Student: The target is a DUF2325 domain-containing protein from Porcincola intestinalis.

Target sequence: MSIVIIGGNECMERDYLNLCKEHGCNAKVFCKYKSCMKDRIGNPDLMILFTHTVSHKMIKVALDSAGTGTQIVRTHTSSKTSLRSILRTYAQT

Starting nanobody: QVQLQESGGGSVQAGGSLRLSCVASGSISRILMEDWYRQAPGKQRELVAGIVSNGNTDYGDFVKGRFTISRDNAKNTVYLQMDSLKPEDTAVYYCAARIRVTPRGVNLYWGHGTQVTVSS

The predicted pose of the binder on its target:
């Protein structure tokens, strides 16, 4: 399962990656907008938006990449507990 | 062309309730996300609540369980139920929608806003 995480706390990027790996998922994390983000997002199975930290520009770039099969989840909180809860709910297949 | 129209704003005393509605009309293909934002005079626009087409919801920190976003797919309408209103909730409330218009294009549309005034 491929996951893209948009936003969150930059110093937790490694924690996000590790938590996704623990659930058998391949993740890419974009805590801040970067010009390469558009080309790197791909077409993930699950897209997680940490809405507290994302700009309209980041959301647009992320959604432009989302296909009809991409499941989108939004949450205000970007903690490990929040991500773990999302993974248990949406990463089960 | 897509149009968003808010309604349900008005004046209410602190502790009261209002229900805002946002009706989407026009050439609507696929709505991915719908949001409520608010903006008080001299402040930046801030997210109040959002809903994804799959039913997932999100709320700003200041909401603290007082507001509930919901959607009626049959009516293309999003609601914001606002309970336990406080004077600091006084703002113009805007509906926004993110709509897929091409396979690689999602556009952001805004309503005109509806005034909410909460007096003590």
């Amino acid at each position: 399962m491929s996951i893209v995480i948009i936003g969150g706390n930059e110093c937790m990027e490694r924690d996000y990656l590790n938590l996704c790996k623990e659930h058998g998922c391949n993740a890419k994390v974009f805590c801040k907008y970067k010009s390469c983000m558009k080309d790197r997002i791909g077409n993930p199975d699950l897209m997680i938006l940490f809405t507290h930290t994302v700009s309209h520009k980041m959301i647009k770039v992320a959604l432009d990449s989302a296909g009809t099969g991409t499941q989108i989840v939004r949450t205000h909180t970007s903690s490990k507990t929040s991500l773990r809860s999302i993974l248990r709910t949406y990463a089960q297949t | 062309q897509v149009q968003l129209q808010e309604s349900g704003g008005g004046s209410v005393q602190a502790g009261g309730s209002l229900r805002l509605s946002c009706v989407a009309s026009g050439s609507i293909s696929r709505i991915l996300m719908e949001d409520w934002y608010r903006q008080a005079p001299g402040k930046q626009r801030e997210l109040v609540a959002g809903i994804v087409s799959n039913g997932n919801t999100d709320y700003g920190d200041f909401v603290k369980g007082r507001f509930t976003i919901s959607r009626d797919n049959a009516k293309n309408t999003v609601y914001l139920q606002m309970d336990s209103l406080k004077p600091e909730d006084t703002a113009v409330y805007y509906c926004a929608a993110r709509i897929r218009v091409t396979p690689r294009g999602v556009n952001l549309y805004w309503g005109h806003g509806t005034q909410v005034t909460v007096s003590s």

Tutor: All structures and binding outcomes here are computed rather than measured.

Student: Numbering each chain sequentially, the first nanobody variant has phenylalanine in place of Leu32, which has no steady contact, and tyrosine in place of Asn54, which hydrogen-bonds to the backbone of target Ile72. Is it a stronger binder?

Tutor: No, it is predicted to be far weaker, with no reliable pose. A bulky ring may fail to reproduce asparagine's bond, though either replacement could be responsible. The starting design remains the incumbent.

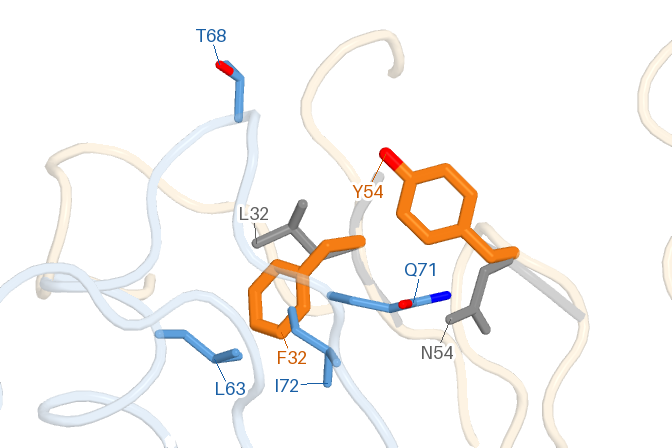
Phenylalanine in place of Leu32 and tyrosine in place of Asn54 are overlaid on the earlier pose near target Leu63 and Ile72, with old side chains gray, new ones orange and target residues blue. The close-ups each come from a single predicted structure, whose polar contacts are dashed; the text counts only contacts that most of the models share.

Student: In CDR2, Val52 rests against target Ile72 and Arg74, while CDR3's Pro103 has no lasting contact. What is expected of methionine in place of Val52 and asparagine in place of Pro103?

Tutor: Probably greatly diminished binding. No convincing complex forms. Methionine may be too long for valine's space, or losing proline may loosen the loop.

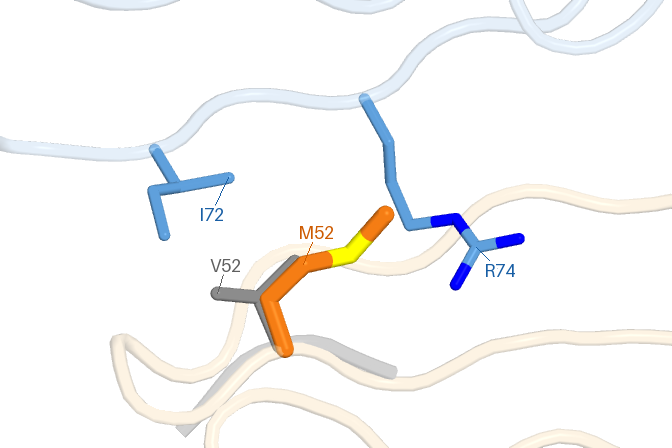
Methionine in place of Val52 is overlaid on the earlier pose beside target Ile72 and Arg74.

Student: CDR2's Asp58 hydrogen-bonds to target Thr51 and the His76 backbone, and CDR3's Asn107 grazes target Lys60. Can glutamate in place of Asp58, with tyrosine in place of Asn107, out-bind the incumbent?

Tutor: No, it falls far short in the prediction, and its placement is uncertain. Glutamate keeps the charge but may overshoot those bonding partners; the tyrosine could also contribute.

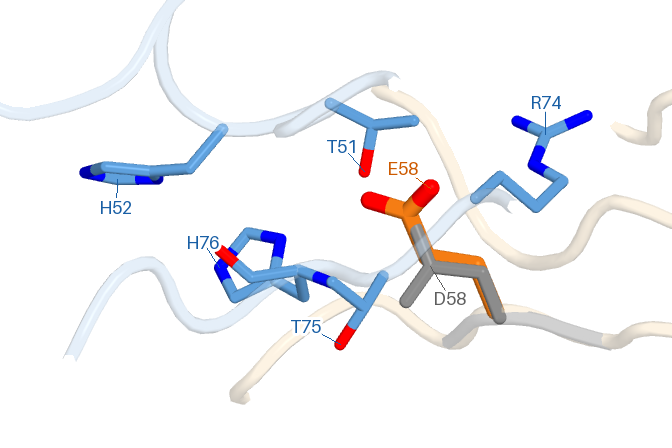
Glutamate in place of Asp58 is overlaid on the earlier pose near target Thr51, Arg74 and His76.

Student: In CDR3, Arg100 hydrogen-bonds to the backbone of target Ala66, and Leu108 brushes target His56. How do proline in place of Arg100 and isoleucine in place of Leu108 alter the interaction?

Tutor: They leave its predicted strength about the same, so the incumbent stays. The pose changes, with Pro100 against target Ile72 and Ile108 making no steady contact. New packing may offset the lost bond.

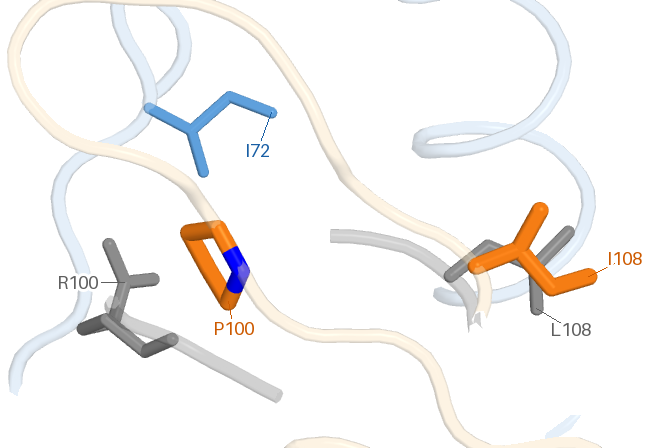
Proline in place of Arg100 and isoleucine in place of Leu108 appear with target Ile72, the old binder overlaid on the new pose.

Student: CDR3's Arg98 hydrogen-bonds to target His56 and lies against Ile59 and Leu63. Binder Val106 touches target Leu63 and bonds through its backbone to Lys60 and Asp64. Is a variant with tryptophan in place of Arg98 and threonine in place of Val106 stronger?

Tutor: Yes, it is predicted to be far stronger and becomes the incumbent. Trp98 covers His56, Ile59, Lys60 and Leu63 on the target helix. Thr106 keeps valine's contacts and adds a hydrogen bond to target Asp64, while framework Tyr37 gains one to target His56. A broad ring plausibly suits the helix's nonpolar patch, and a hydroxyl its aspartate, but their contributions cannot be separated.

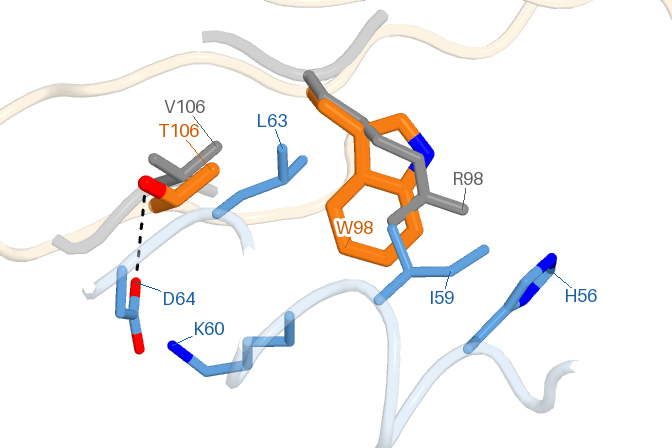
Tryptophan in place of Arg98 and threonine in place of Val106 appear with target His56, Ile59, Lys60, Leu63 and Asp64.

Student: CDR1's Glu34 skims target Arg74. CDR2's Asn56 lies against target Val73 and Arg74, hydrogen-bonding to the latter's backbone. What should I expect from aspartate in place of Glu34 and arginine in place of Asn56?

Tutor: Probably much weaker binding. Asp34 still skims Arg74, but Arg56 lies against target Val73 and Tyr90 without the backbone bond. Binder Asp58 also loses the salt bridge it makes with Arg74 in the incumbent. A short amide seems better matched to this strand.

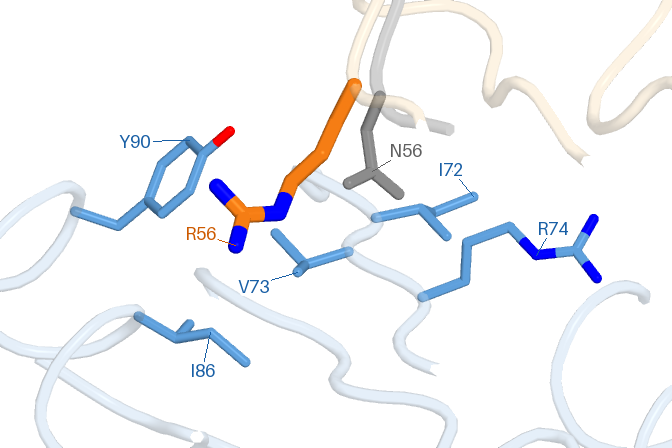
Arginine in place of Asn56 is shown near target Val73, Arg74 and Tyr90.

Student: The incumbent's Arg100 bonds to the backbones of target Leu63 and Ala66, and its Gly105 grazes target Asp64. Can glutamine in place of Arg100, with histidine in place of Gly105, out-bind it?

Tutor: Yes, it is predicted to, and both replacements carry forward. Gln100 only brushes target Ala66, and His105 only brushes target Lys60 and Asp64. These contacts do not explain the gain.

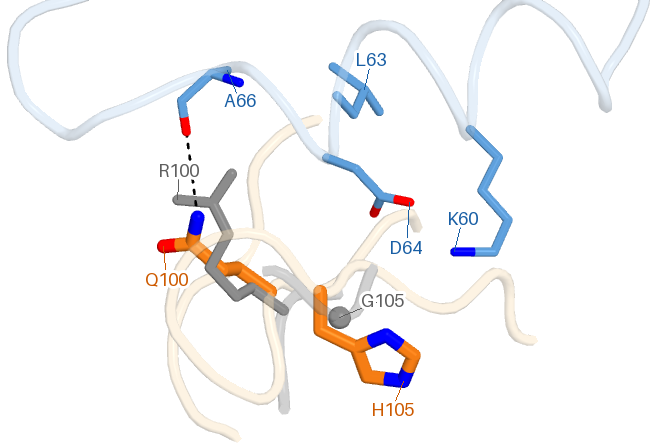
Glutamine in place of Arg100 and histidine in place of Gly105 appear with target Lys60, Asp64 and Ala66.

Student: CDR1's Asp35 forms a salt bridge with target Arg74, whose backbone bonds to binder Asn56. What do tryptophan in place of Asp35 and tyrosine in place of Asn56 do to the interaction?

Tutor: The modelled interaction is greatly diminished, with no dependable pose. Large rings probably crowd Arg74 while removing its polar partners.

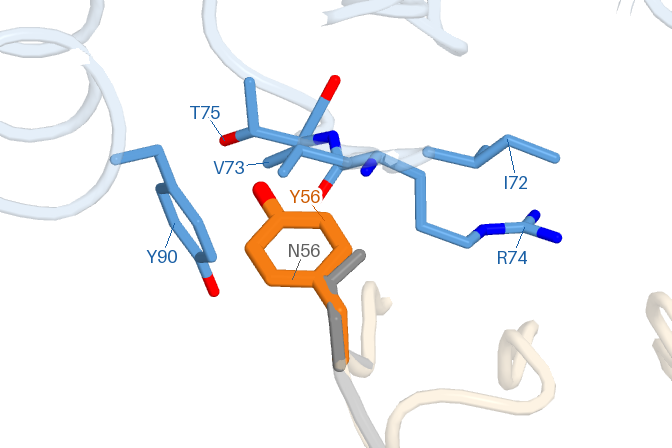
Tyrosine in place of Asn56 is overlaid on the earlier pose near target Val73, Arg74 and Tyr90.

Student: Binder Asn54 still bonds to target Ile72, and CDR3's Arg104 hardly reaches target Asp64. Is binding stronger with tyrosine in place of Asn54 and leucine in place of Arg104?

Tutor: No, it is computed to be far weaker, without a settled pose. Both variants containing Tyr54 fare this way, which suggests that asparagine's backbone bond or small size matters.

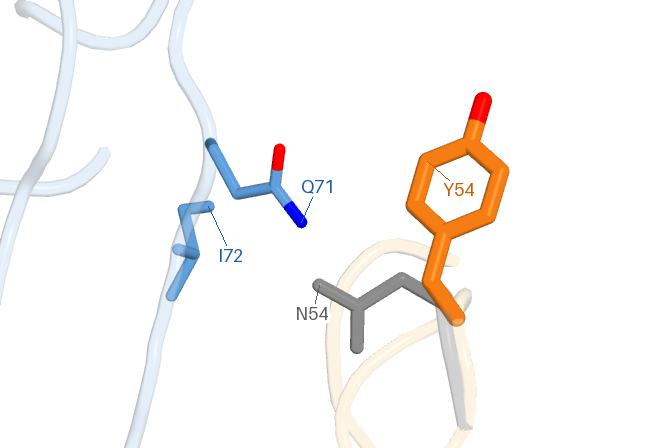
Tyrosine in place of Asn54 is overlaid on the earlier pose beside target Gln71 and Ile72.

Student: Binder Asn56 holds the backbone of target Arg74, and Leu108 now rests on target His56. What is the expected outcome of glutamine in place of Asn56 and glycine in place of Leu108?

Tutor: Probably sharply reduced binding. No trustworthy arrangement emerges. An extra methylene may misplace the amide, while glycine leaves no side chain to meet His56.

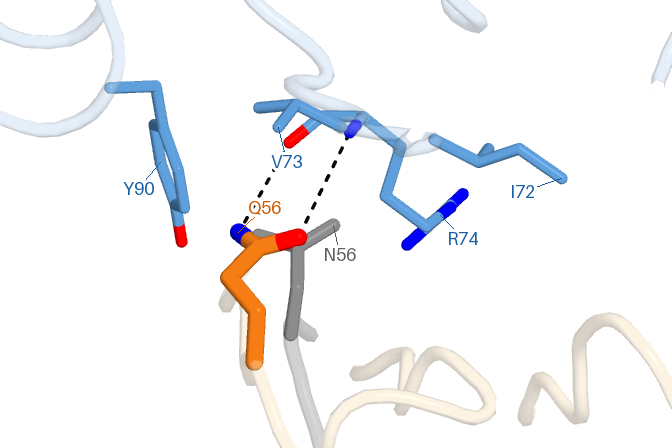
Glutamine in place of Asn56 is shown with target Val73 and Arg74.

Student: Binder Asp35 pairs with target Arg74, which CDR2's Gly50 just reaches. Can glutamate in place of Asp35, with alanine in place of Gly50, beat the incumbent?

Tutor: No, its predicted binding falls far short. Glu35 keeps the salt bridge, and both new residues press against Arg74. Binder residues 58, 59 and 61 gain hydrogen bonds to target His76, but Val52 and Asn56 lose their packing against Arg74, and Asp58 its bond to target Thr51. The added bulk may shift CDR2 out of position.

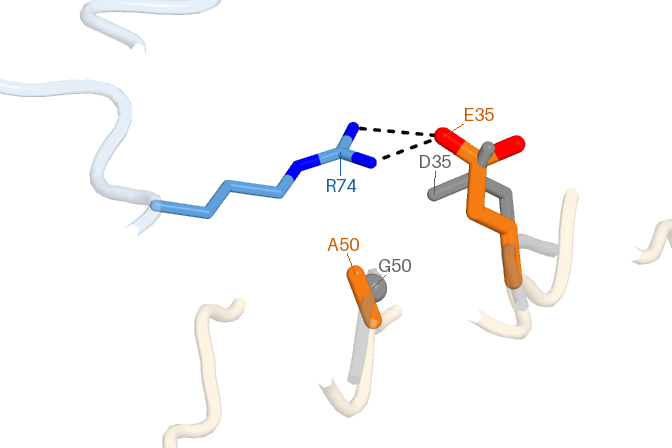
Glutamate in place of Asp35 and alanine in place of Gly50 appear with target Arg74.

Student: CDR2's Tyr59 lightly touches target His76, as CDR3's Gln100 does target Ala66. How do leucine in place of Tyr59 and asparagine in place of Gln100 affect the interaction?

Tutor: It is predicted to be greatly diminished, and the binder cannot be placed confidently. Such faint original contacts offer no explanation.

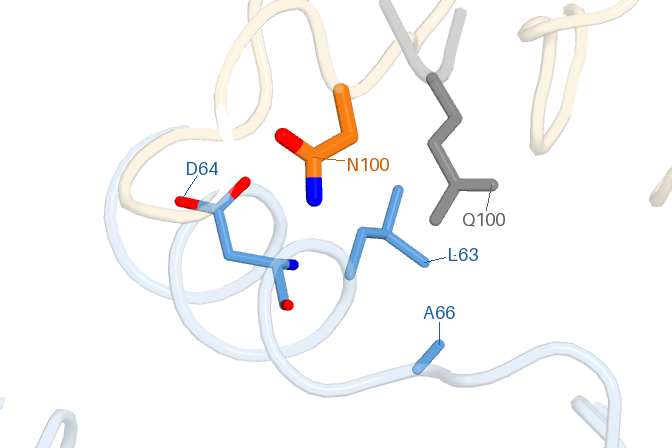
Asparagine in place of Gln100 is overlaid on the earlier pose near target Leu63, Asp64 and Ala66.

Student: CDR2's Ile51 grazes target Arg74, and CDR3's Arg104 grazes target Asp64. Is the variant with alanine in place of Ile51 and proline in place of Arg104 stronger?

Tutor: No, it is predicted to be roughly equivalent, and the incumbent stays. Both new residues remain marginal contacts, which may be why they are tolerated. Binder Asn54 loses its bond to target Ile72, and Asp58 its packing against target Thr51. Losing that bond alone therefore seems insufficient to explain the Tyr54 variants.

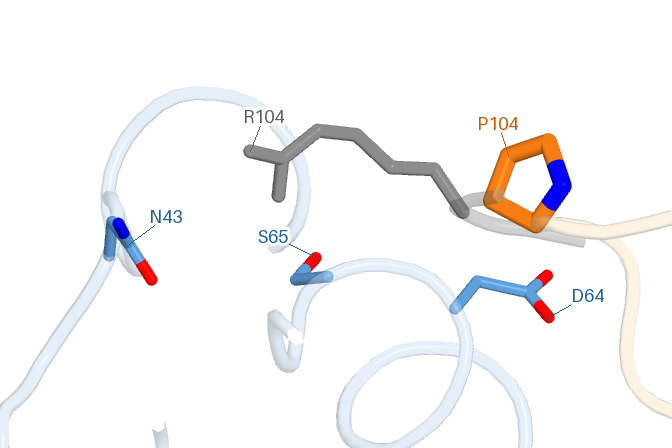
Proline in place of Arg104 is shown near target Asp64 and Ser65.

Student: Binder Tyr59 brushes target His76, while Trp98 spans the target helix. What is expected of glutamine in place of Tyr59 and histidine in place of Trp98?

Tutor: Probably diminished binding. Gln59 still brushes His76. His98 keeps target Ile59 and Leu63 but loses packing against His56 and Lys60. The smaller ring likely covers too little, although Gln59 may share the cost.

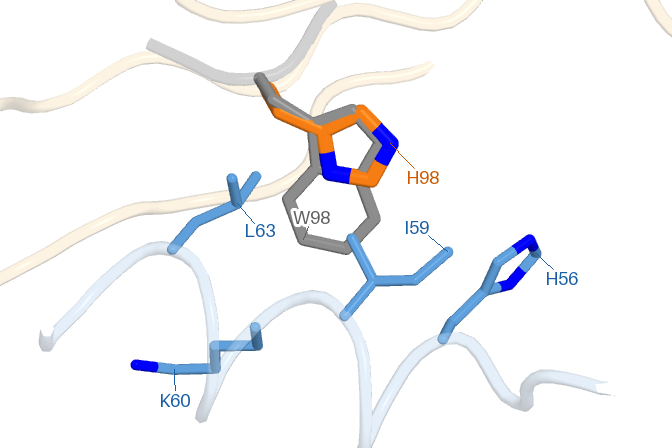
Histidine in place of Trp98 appears with target His56, Ile59, Lys60 and Leu63.

Student: CDR1's Leu32 now sits against target Leu63, with Tyr59 still at the edge of target His76. Can isoleucine in place of Leu32, with leucine in place of Tyr59, out-bind the incumbent?

Tutor: No, it is expected to fall far short, and no clear pose results. Isoleucine's branching may fit poorly, but both variants containing Leu59 lose their pose. That leucine might disturb the nanobody's own local structure.

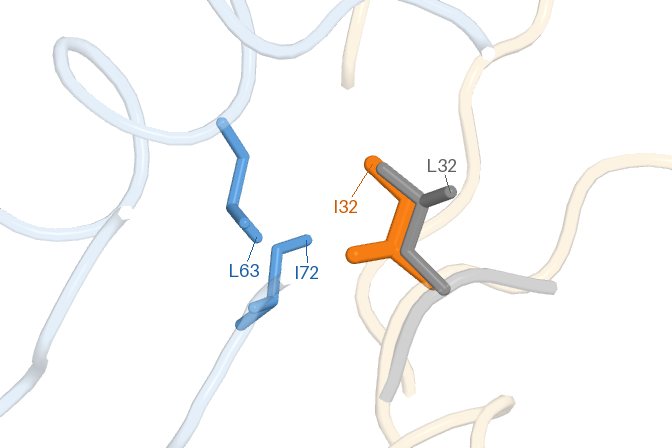
Isoleucine in place of Leu32 is overlaid on the earlier pose near target Leu63 and Ile72.

Student: Binder Asp35 bridges to target Arg74, and Tyr59 skims target His76. How do glutamate in place of Asp35 and arginine in place of Tyr59 change the interaction?

Tutor: They leave predicted binding essentially unaltered, so neither is kept. Glu35 retains the salt bridge and adds packing against Arg74, Arg59 skims His76, and binder Asp58 loses packing against target Thr51. Since glutamate is tolerated here, its earlier setback probably reflects Ala50 or that combination.

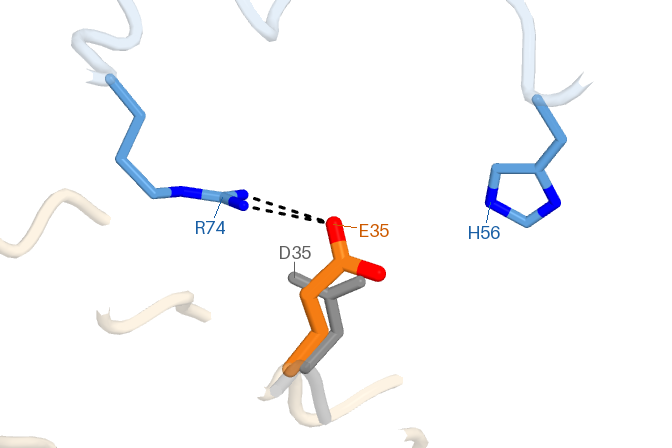
Glutamate in place of Asp35 is shown with target His56 and Arg74.

Student: Which design is best overall?

Tutor: The incumbent, with tryptophan in place of Arg98, glutamine in place of Arg100, histidine in place of Gly105 and threonine in place of Val106. It is predicted to bind far better than the start.

Final sequence: QVQLQESGGGSVQAGGSLRLSCVASGSISRILMEDWYRQAPGKQRELVAGIVSNGNTDYGDFVKGRFTISRDNAKNTVYLQMDSLKPEDTAVYYCAAWIQVTPRHTNLYWGHGTQVTVSS

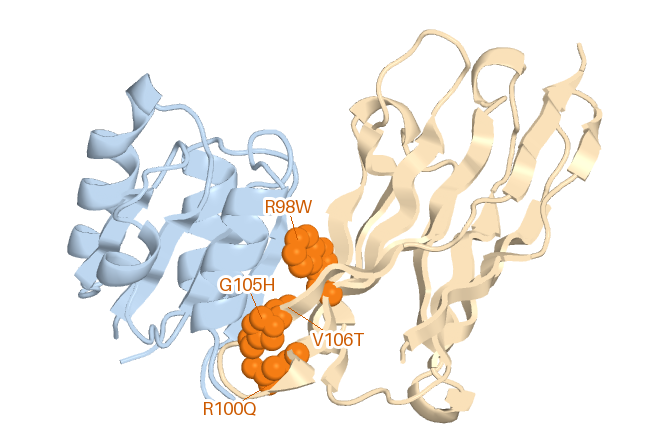
The final complex shows the target in pale blue and the binder in pale orange, with side chains that differ from the start as orange spheres.

Student: What does this target want from a binder?

Tutor: Against the target helix from His56 to Asp64, the predictions favor a broad aromatic at binder position 98 together with a small hydroxyl-bearing residue at 106. Binder Leu32, Tyr37, Leu108 and Trp110 supply the surrounding packing. Gln100 and His105 are favored as a pair, for unclear reasons.

Along the target stretch from Ile72 to His76, they favor compact binder side chains: valine at 52, asparagines at 54 and 56 to meet the backbone, and aspartate at 58 plus an acid at 35 to pair with target Arg74.

They disfavor longer or bulkier residues at binder positions 50, 52, 54, 56 and 58, a large ring at 35, a smaller ring at 98, and leucine at 59. Because every replacement comes paired with another, each single-position preference remains an inference.